# Reading a Nanobody Interface, One Edit at a Time

The surface this nanobody covers is built mainly from two helical stretches of its target, and it has a split character. Acidic side chains line much of it, with greasy and aromatic residues set between them. A good partner therefore has to offer positive charge or hydrogen bonds in some places and oil in others.

The target is a PaREP1 domain containing protein from Thermoproteus. Everything here is computed: the interfaces are model-built, and the binding effects are predictions drawn from them, not laboratory measurements.

Target sequence: MVCERWERLMQQAERQGNKGKALEFKEKLVECLVYQTRSLVAERRLDEAEALIKQGRDVAKKYGIEELSFHLDLAEREIKAIRERRAKATAQSS

Starting nanobody sequence: QVQLQESGGGLVQAGGSLRLSCAASGTNLRYLTVGWYRQAPGKERELVAGISSFGRIKYADSVKGRFTISRDNAKNTVYLQMNSLKPEDTAVYYCAVYFFDPFGDDDMPDYWGQGTQVTVSS

The two are predicted to dock like this:
């Protein structure tokens, strides 16, 4: 799983009662998932981006992370816009 | 469309206080990291204070103990309370937002406000 290292570290910090480190790793997990998703979209690797969004939504649900859901929704809207522009361009050239 | 509007700047005597506001539209600051930056004449833009969506706060060393960043999610607004102002605090102050934690080395803000002038007279 992409970004799994941060999830493992967060869970380990929680088991150790280290709330400060658990929060830090949670933030890094969110940053990693959002960064990787945006990178895939920027590279126009849209199917891979959508797969990562699905993984990220599962993570957001598992830990109740509204910030992650918010950013994944933004990325999904961008993917839809890119696909619509491509469909329009193809229709005009055919 | 994301829009950031700074307010609260102005002219103030050294030792005085100002409160800057950054009101957002087109997005929800609750889920974003917000930073205050400043740019003095002839200098590069520098981070002054930041607040993450998780409540982590960072200050530049030059303003610690004098400046306080805070967030009011109900008003979709972030504040910078500036106390004990010095002439070297004179700059244009910018509000900025990130999709990523601004405390990472290579992060650049995704959106900027237009800036508000703060002038501290001696």
């Amino acid at each position: 799983m992409v970004c799994e290292r941060w999830e493992r570290l967060m869970q380990q910090a929680e088991r150790q009662g280290n709330k400060g480190k658990a929060l830090e790793f949670k933030e890094k997990l969110v940053e990693c998932l959002v960064y990787q998703t945006r990178s895939l979209v920027a590279e126009r690797r849209l199917d891979e981006a959508e797969a990562l969004i699905k993984q990220g939504r599962d993570v957001a649900k598992k830990y109740g992370i509204e910030e992650l859901s918010f950013h994944l929704d933004l990325a999904e809207r961008e993917i839809k816009a890119i696909r619509e522009r491509r469909a329009k361009a193809t229709a005009q050239s055919s | 469309q994301v829009q950031l509007q700074e307010s609260g700047g102005g002219l103030v005597q050294a030792g005085g206080s100002l409160r800057l506001s950054c009101a957002a539209s087109g997005t929800n600051l609750r889920y974003l990291t917000v930073g205050w930056y400043r740019q003095a004449p002839g200098k590069e833009r520098e981070l002054v204070a930041g607040i993450s969506s998780f409540g982590r706060i960072k200050y530049a060393d030059s303003v610690k103990g004098r400046f306080t960043i805070s967030r009011d999610n109900a008003k979709n607004t972030v504040y910078l309370q500036m106390n004990s102002l010095k002439p070297e605090d004179t700059a244009v102050y910018y509000c900025a937002v990130y999709f990523f934690d601004p405390f990472g080395d290579d992060d650049m803000p995704d959106y900027w406000g237009q800036g508000t002038q703060v002038t501290v007279s001696s």

Residues are numbered sequentially along each chain, not by an antibody scheme. On the target, the acids are E24, E27, E31, E66 and E67, and the greasy patches include L23, V30, V34, F70 and L74. On the starting binder, CDR1 places Y31 against the target's E66, E67 and F70. CDR2 lays F54 over L23, K26, E27 and V30, while R56 forms a salt bridge with E27. CDR3 brings F99 and F100 to L74, V34 and R38, but also holds D101 near the acids E27 and E31.

Each round tries its edits on the best design so far.

## 1. L32->Y and P109->F

What happens when a CDR1 leucine becomes an aromatic? In the starting design, the binder's L32 rests on the target's F70. The second edit, P109->F, is in CDR3, where P109 has no steady contact with the target.

Result: a predicted gain, so both edits are carried forward. Y32 now covers H71 as well as F70, while F109 still makes no steady contact. A flat aromatic ring plausibly suits this aromatic patch better than leucine, though the paired edit keeps the credit uncertain.

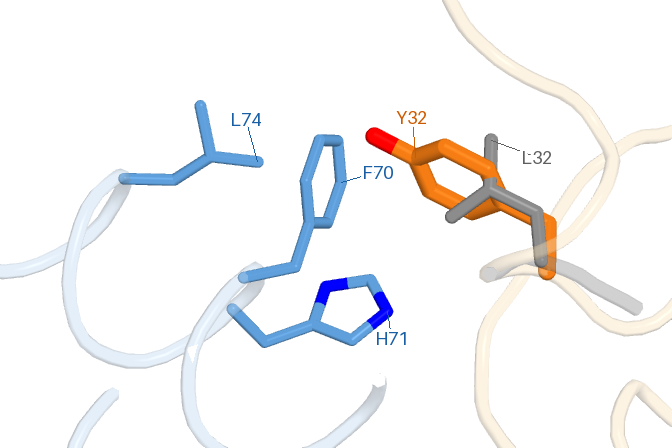
The L32->Y edit beside the target's F70, H71 and L74, with the old side chain in gray, the new one in orange and the target's residues in blue. These views use one predicted model apiece and draw its polar contacts as dashes; only those that persist from model to model count as bonds in the text.

## 2. F99->W and D106->L

Is there room for a larger aromatic in CDR3? The binder's F99 sits against the target's E31, V34 and H71. D106, also in CDR3, touches nothing steadily, and here it becomes leucine.

Result: no real change in silico, and the best design so far stays as it was. W99 keeps E31 and V34 and reaches Y35 and R38, but gives up H71. R56 also loses its contact with E24. The new contacts may simply offset the lost ones.

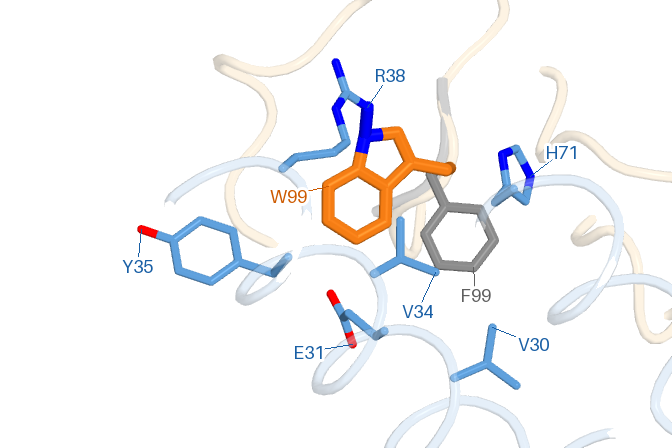
The F99->W edit among the target's V30, E31, V34, Y35, R38 and H71.

## 3. S53->L and D107->S

Should CDR2 offer the target a small polar group or a greasy one? The binder's S53 only grazes the target's E67. The partner edit, D107->S, removes a negative charge from a CDR3 position without steady contacts.

Result: this pair outperforms its parent in silico and becomes the new best. L53 packs against E67, and the neighboring F54 gains a backbone hydrogen bond to E27, although Y31 loses its hydrogen bond to E66. Extra nonpolar contact from L53 is a likely contributor, but D107->S may matter too.

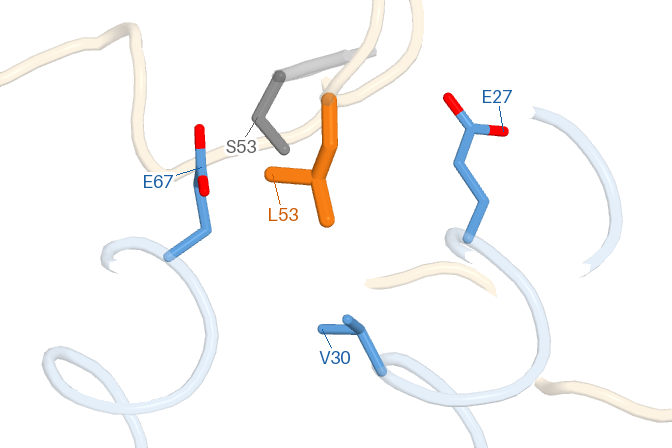
The S53->L edit near the target's E27, V30 and E67.

## 4. F54->V and F100->Y

How much of the CDR2 phenylalanine is needed? The binder's F54 spans the target's L23, K26, E27, V30, I65 and E67, with a backbone hydrogen bond to E27. In CDR3, F100 leans on E31 and becomes tyrosine.

Result: a predicted loss, and neither edit is kept. V54 holds on to only L23, K26 and E27, and its backbone hydrogen bond disappears. Y100 keeps E31 and adds Y35, while R30 loses its salt bridge with E67. Valine is probably too small to fill the space under F54, though the edits were not separated.

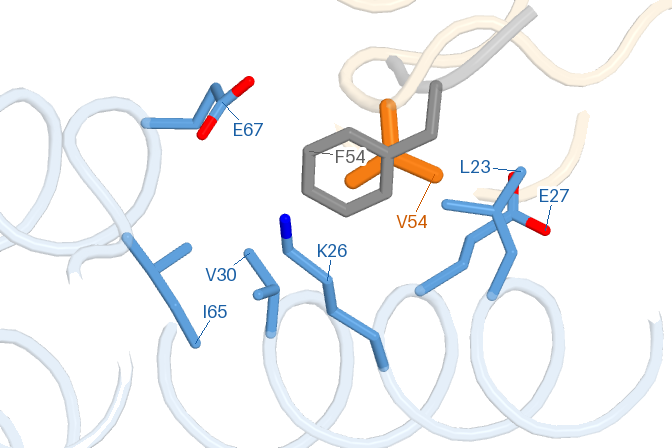
The F54->V edit over the target's L23, K26, E27, V30, I65 and E67.

## 5. R30->K and Y32->L

Can lysine stand in for arginine, and leucine for tyrosine, in CDR1? The binder's R30 forms salt bridges with the target's E66 and E67. Y32 lies against F70 and H71.

Result: the pair is expected to reduce affinity severely, so the best design is unchanged. K30 makes no steady contact, L32 merely brushes F70 and H71, and the whole pose shifts. Losing both the charge pairing and the aromatic contact plausibly explains the drop, but not which loss matters more.

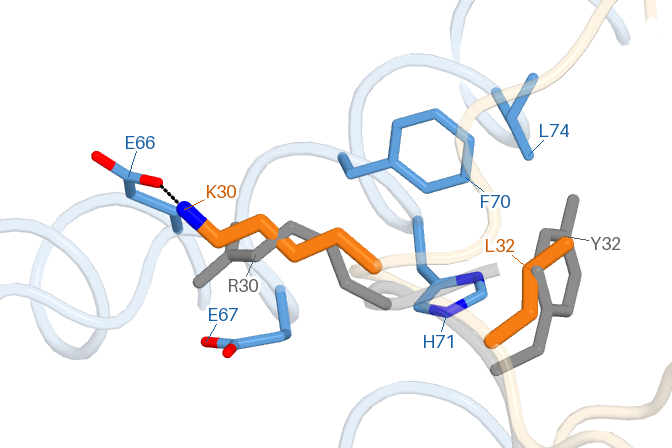
The R30->K and Y32->L edits facing the target's E66, E67, F70, H71 and L74.

## 6. Y31->F and P102->D

What if CDR1 loses a single hydroxyl? The binder's Y31 packs against the target's E66, E67 and F70, and its backbone hydrogen-bonds to H71. In CDR3, P102 has no steady contact and becomes aspartate.

Result: a large predicted loss, and the edits are dropped. The model does not settle on a trustworthy arrangement, so there are no new contacts to read. An added negative charge may be unwelcome opposite so acidic a surface, but the role of the missing hydroxyl remains open.

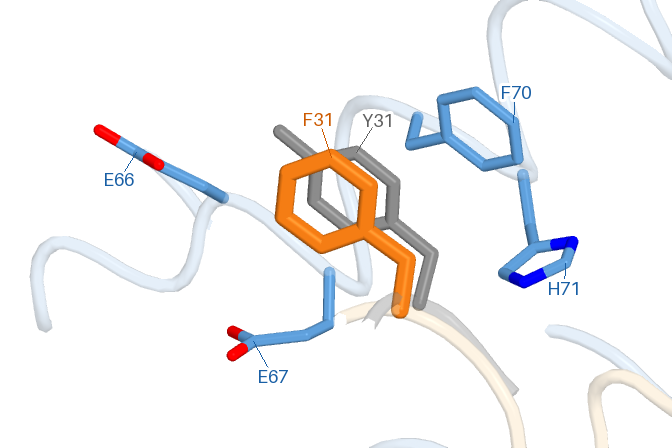
The Y31->F edit laid onto the earlier design's pose, with the target's E66, E67, F70 and H71.

## 7. T27->H and Y31->N

Could a histidine at the edge of CDR1 make up for a smaller residue at its center? The binder's T27 just reaches the target's F70. Y31 covers E66, E67 and F70, with its backbone bonded to H71.

Result: far worse in the predictions, so the best design stands. H27 does pack on F70, and N31 keeps F70 and the backbone bond. However, N31 loses E66 and E67, and F54 loses E67. Asparagine has no aromatic ring to cover this area, which is a likely part of the cost.

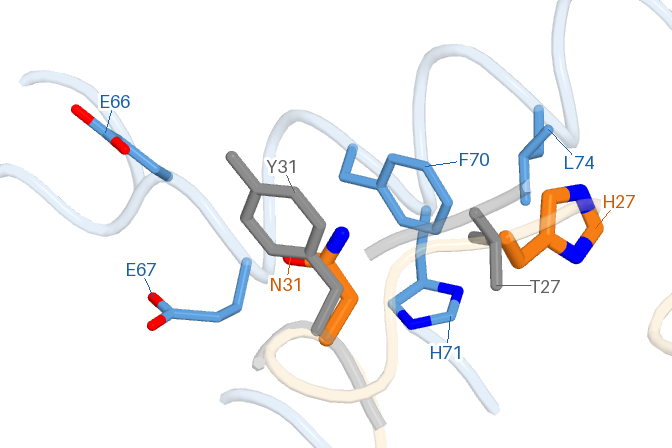
The T27->H and Y31->N edits near the target's E66, E67, F70, H71 and L74.

## 8. Y32->Q and F100->R

Would polar and charged groups do better on this acid-rich surface? The binder's Y32 packs on the target's F70 and H71, and F100 packs on E31. The edits bring in glutamine and arginine.

Result: the double edit underperforms in silico and is not carried forward. Q32 has only slight contact with F70 and H71, and R100 hardly meets E31 despite its opposite charge. L53 gains a backbone hydrogen bond to E27 but leaves E67, and R30 loses its salt bridge with E66. Glutamine is probably a poor replacement for an aromatic ring here.

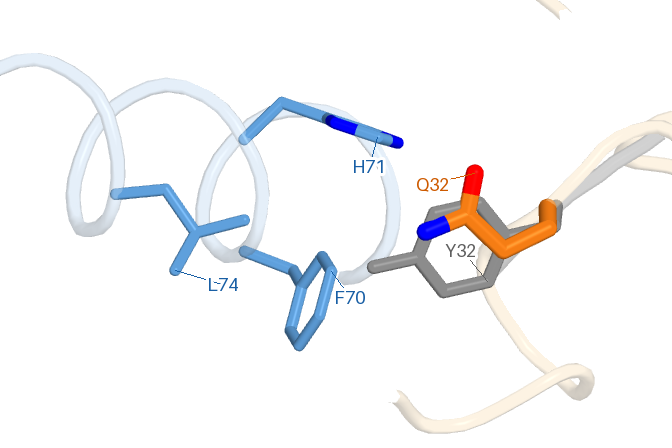
The Y32->Q edit beside the target's F70, H71 and L74.

## 9. Y31->W and F100->H

Does position 31 need tyrosine itself, or just a large aromatic? The binder's Y31 sits on the target's E66, E67 and F70, with a backbone hydrogen bond to H71. F100 rests on E31 and becomes histidine.

Result: predicted binding is essentially level, so the best design stays in place. W31 reproduces every listed contact of Y31, and H100 still packs on E31. Tryptophan's broad aromatic surface seems able to do tyrosine's work here.

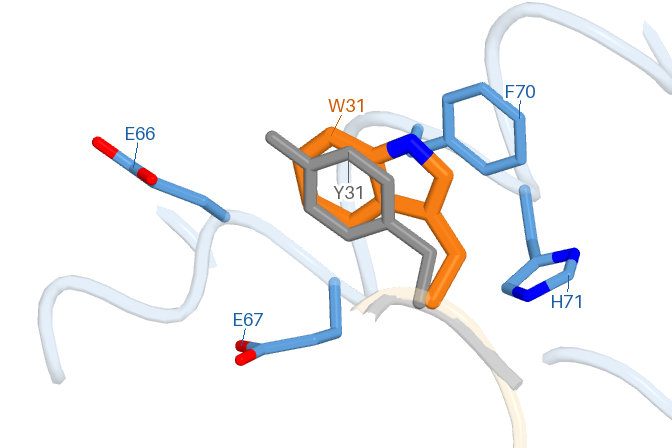
The Y31->W edit against the target's E66, E67, F70 and H71.

## 10. L53->K

With so many acids nearby, would a positive charge serve CDR2 better than grease? This edit comes alone. The binder's L53 packs on the target's E67.

Result: a predicted loss, and leucine stays. K53 forms salt bridges with E27 and E31, yet F54 loses its backbone hydrogen bond to E27. The new charge pairs apparently don't repay what is lost, perhaps because lysine gives up leucine's nonpolar contact.

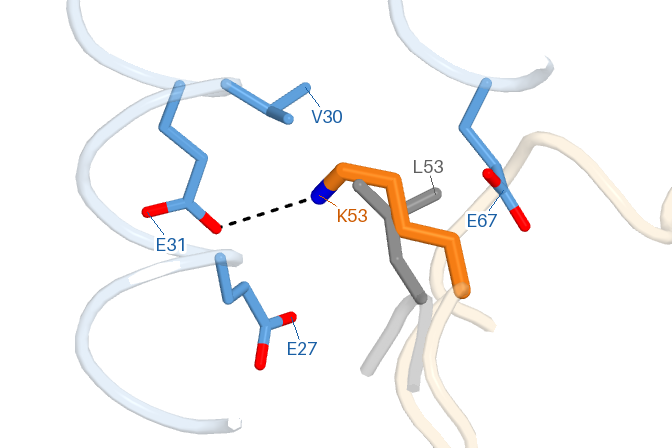
The L53->K edit near the target's E27, V30, E31 and E67.

## 11. F100->S

What does the CDR3 phenylalanine contribute? Again there is just one edit. The binder's F100 packs on the target's E31, and serine is much smaller and more polar.

Result: a predicted gain, which makes this the new best design. S100 has only light contact with E31 and Y35. Elsewhere, L53 reaches V30 and P102 finds W6 and K28, while F54 loses E67 and its backbone bond to E27. These mixed contacts do not fully explain the gain; one possibility is that a bulky greasy ring was poorly matched to the charged E31.

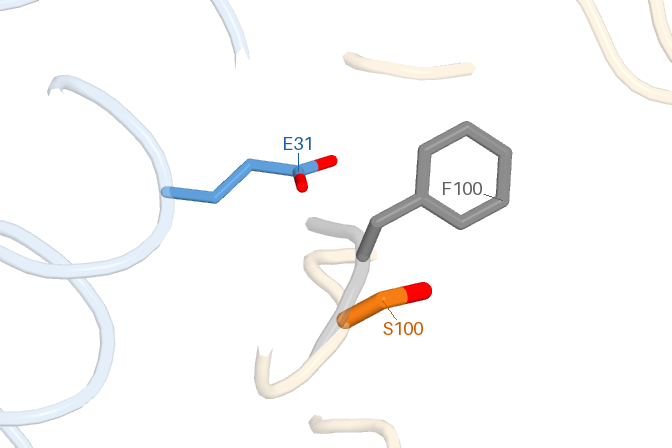
The F100->S edit at the target's E31.

## 12. S52->D and M108->R

Can two new charges find partners? In CDR2, the binder's S52 hydrogen-bonds to the target's E27. In CDR3, M108 packs on Y35 and R38.

Result: the predictions fall sharply, and the best design is kept. No dependable pose emerges. Both edits place like charges together, D52 by the target's E27 and R108 by its R38, so repulsion is a reasonable suspicion at either site.

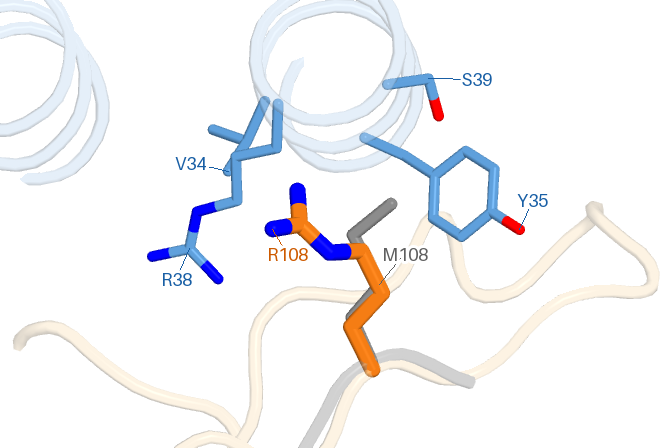
The M108->R edit laid onto the earlier design's pose, with the target's V34, Y35, R38 and S39.

## 13. F99->V

If a larger ring is one option at position 99, what about a smaller, branched side chain? The binder's F99 packs on the target's E31, V34 and H71. It is the only residue edited.

Result: a large predicted gain, and V99 joins the new best design. It packs on V34, Y35 and H71. F54 regains E67 and its backbone hydrogen bond to E27, and S100 packs on E31, while P102 loses W6 and K28. Compact valine may fit this mostly nonpolar spot better and let CDR2 settle closer.

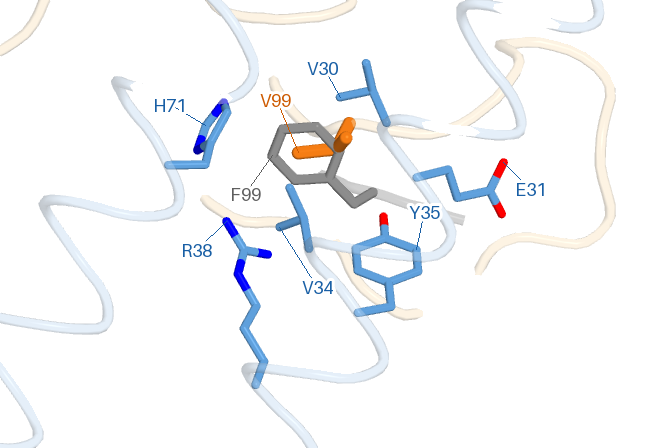
The F99->V edit among the target's V30, E31, V34, Y35, R38 and H71.

## 14. S52->D and L53->F

What if CDR2 gains an acid and, next to it, an aromatic ring? The binder's S52 hydrogen-bonds to the target's E27, and L53 packs on V30.

Result: a steep predicted loss, so nothing changes in the best design. The model gives no reliable pose. D52 again sets a negative charge near E27, a likely problem, which leaves F53 without a fair test of its own.

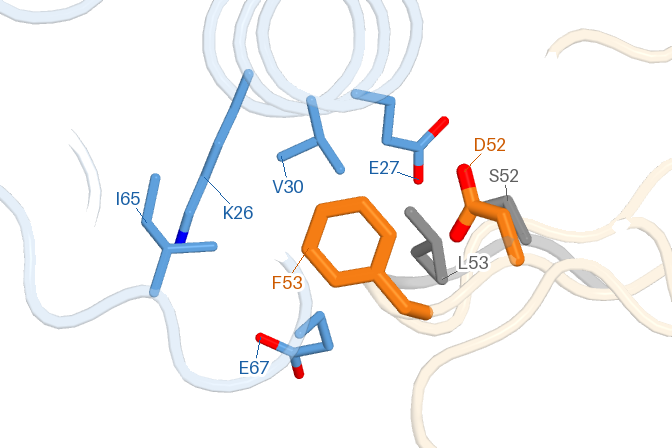
The S52->D and L53->F edits laid onto the earlier design's pose, with the target's K26, E27, V30, I65 and E67.

## 15. Y32->S and S100->R

Can CDR1 do without its ring if CDR3 gains a positive charge? The binder's Y32 packs on the target's F70 and H71, and S100 packs on E31 and Y35.

Result: binding is predicted to be much weaker, and both edits are left behind. The modelled interface is too uncertain to interpret. Serine cannot supply the aromatic surface of Y32, which may account for part of the loss; the effect of R100 cannot be separated.

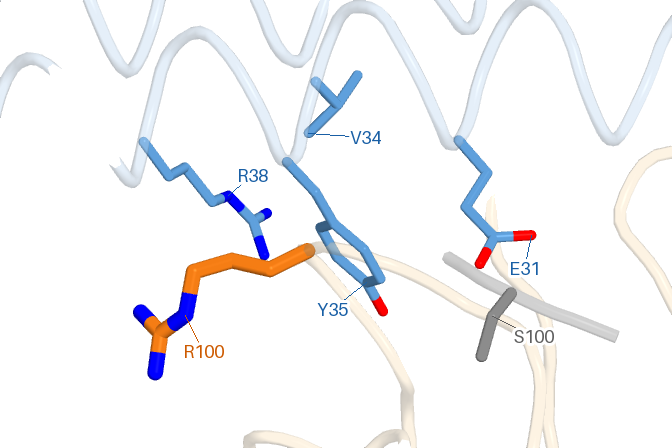
The S100->R edit laid onto the earlier design's pose, with the target's E31, V34, Y35 and R38.

## 16. T27->Y and F54->Y

Does the large CDR2 ring tolerate a hydroxyl? The binder's F54 covers the target's L23, K26, E27, V30, I65 and E67, and its backbone bonds to E27. T27, which barely meets F70, also becomes tyrosine.

Result: a severe predicted loss, with F54 and T27 retained. The model cannot place the pair with confidence. An added polar group may sit badly in F54's partly greasy surroundings, but T27->Y could be just as responsible.

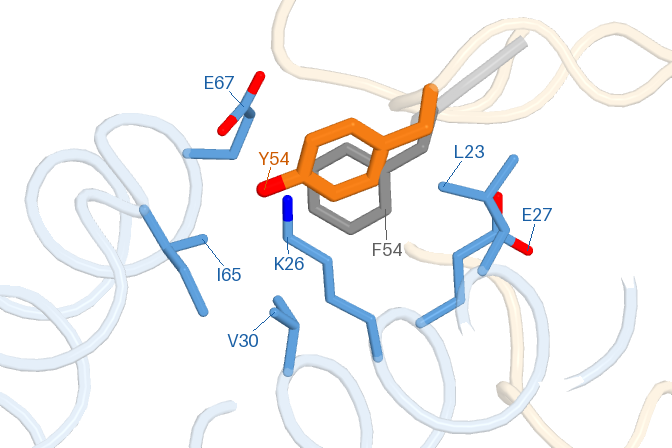
The F54->Y edit laid onto the earlier design's pose, with the target's L23, K26, E27, V30, I65 and E67.

## 17. L53->N

Would a hydrogen-bonding side chain improve on leucine at position 53? The binder's L53 packs on the target's V30, and this edit is made alone.

Result: asparagine is expected to reduce affinity, so L53 remains. N53 does form a hydrogen bond to E67, but F54 loses L23, E67 and its backbone bond to E27. One polar contact seems a poor exchange for nonpolar packing.

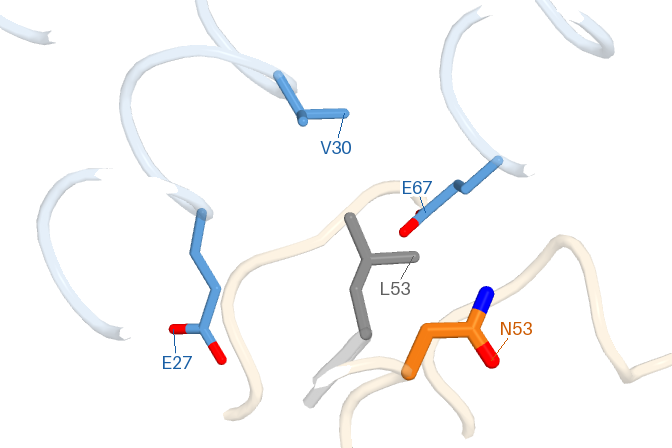
The L53->N edit near the target's E27, V30 and E67.

## 18. S52->D and Y98->R

Could an arginine in CDR3 offset an aspartate in CDR2? The binder's S52 hydrogen-bonds to the target's E27, while Y98 makes only marginal contact with Y35.

Result: predicted binding drops dramatically, and the best design is unaltered. No pose is reliable enough to show new contacts. Repulsion between D52 and E27 is the simplest suspicion, though R98 may contribute.

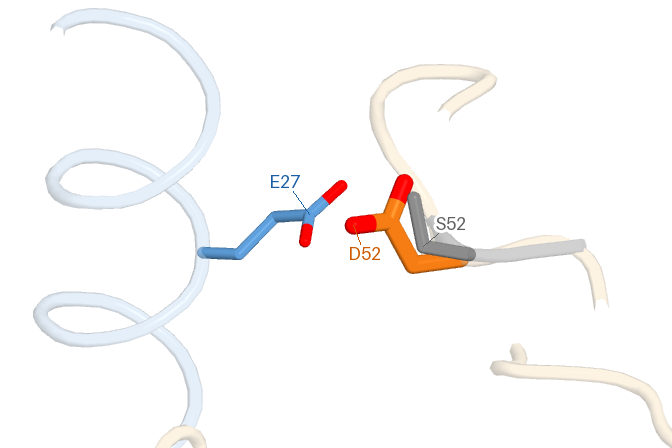
The S52->D edit laid onto the earlier design's pose, with the target's E27.

## 19. Y32->F and S52->Y

Can position 32 lose its hydroxyl while position 52 gains a ring? The binder's Y32 packs on the target's F70 and H71, and S52 hydrogen-bonds to E27.

Result: a predicted loss, and neither edit is adopted. F32 keeps both of Y32's contacts. Y52 packs on E27 without the hydrogen bond, and F54 loses L23 and its own backbone bond to E27. The bulk of Y52 may disturb CDR2, though Y32->F cannot be cleared.

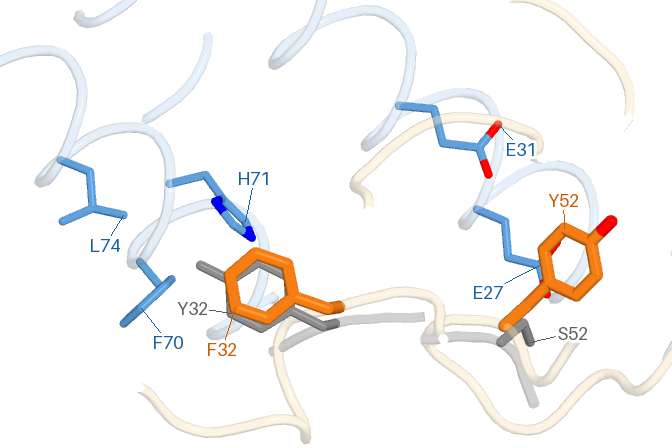
The Y32->F and S52->Y edits near the target's E27, E31, F70, H71 and L74.

## What this target wants from a binder

The best design overall is the one from round 13, predicted to be far stronger than the start. It carries L32->Y, S53->L, F99->V, F100->S, D107->S and P109->F.

Final nanobody sequence: QVQLQESGGGLVQAGGSLRLSCAASGTNLRYYTVGWYRQAPGKERELVAGISLFGRIKYADSVKGRFTISRDNAKNTVYLQMNSLKPEDTAVYYCAVYVSDPFGDDSMFDYWGQGTQVTVSS

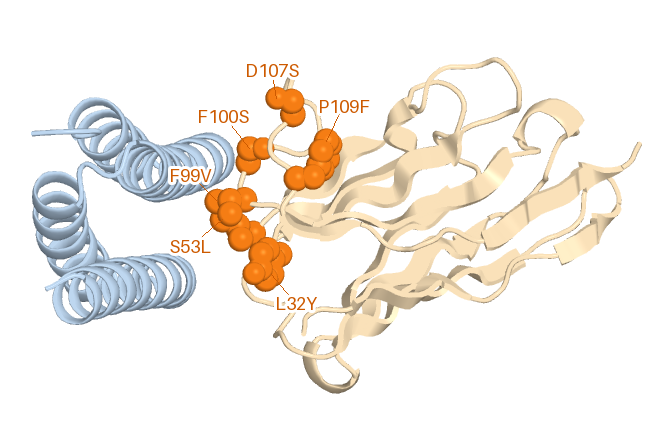
The whole final complex, with the target in pale blue, the binder in pale orange and the side chains that differ from the start as orange spheres.

In CDR1, the predictions favor a large aromatic at position 31, either tyrosine or tryptophan, and tyrosine at 32 over the target's F70 and H71. The small or polar replacements tried there all came out behind, but always alongside another edit. The failure of Y31->F is still unexplained. R30 is worth keeping for its salt bridges with E66 and E67.

In CDR2, position 53 favors leucine: lysine and asparagine each lose when tested alone, even though they gain polar contacts. F54 appears to be the broad greasy anchor, and both replacements tried, each in a pair, do worse. S52 should stay small and able to hydrogen-bond to E27. Aspartate there fails in every pairing, so adding negative charge beside the target's acids is best avoided. R56, never edited, supplies a matching positive charge to E27.

In CDR3, the clearest lessons come from single edits: compact, greasy valine at 99, and small serine at 100 instead of phenylalanine. Arginine at 100 does poorly in both of its pairings, so an acidic neighborhood does not make every positive charge useful. M108 and D110, which meet Y35 and R38 respectively, look sensible to leave alone.

The broad pattern the predictions favor is aromatic cover in CDR1, a greasy CDR2 flanked by well-placed arginines, and a slimmer CDR3.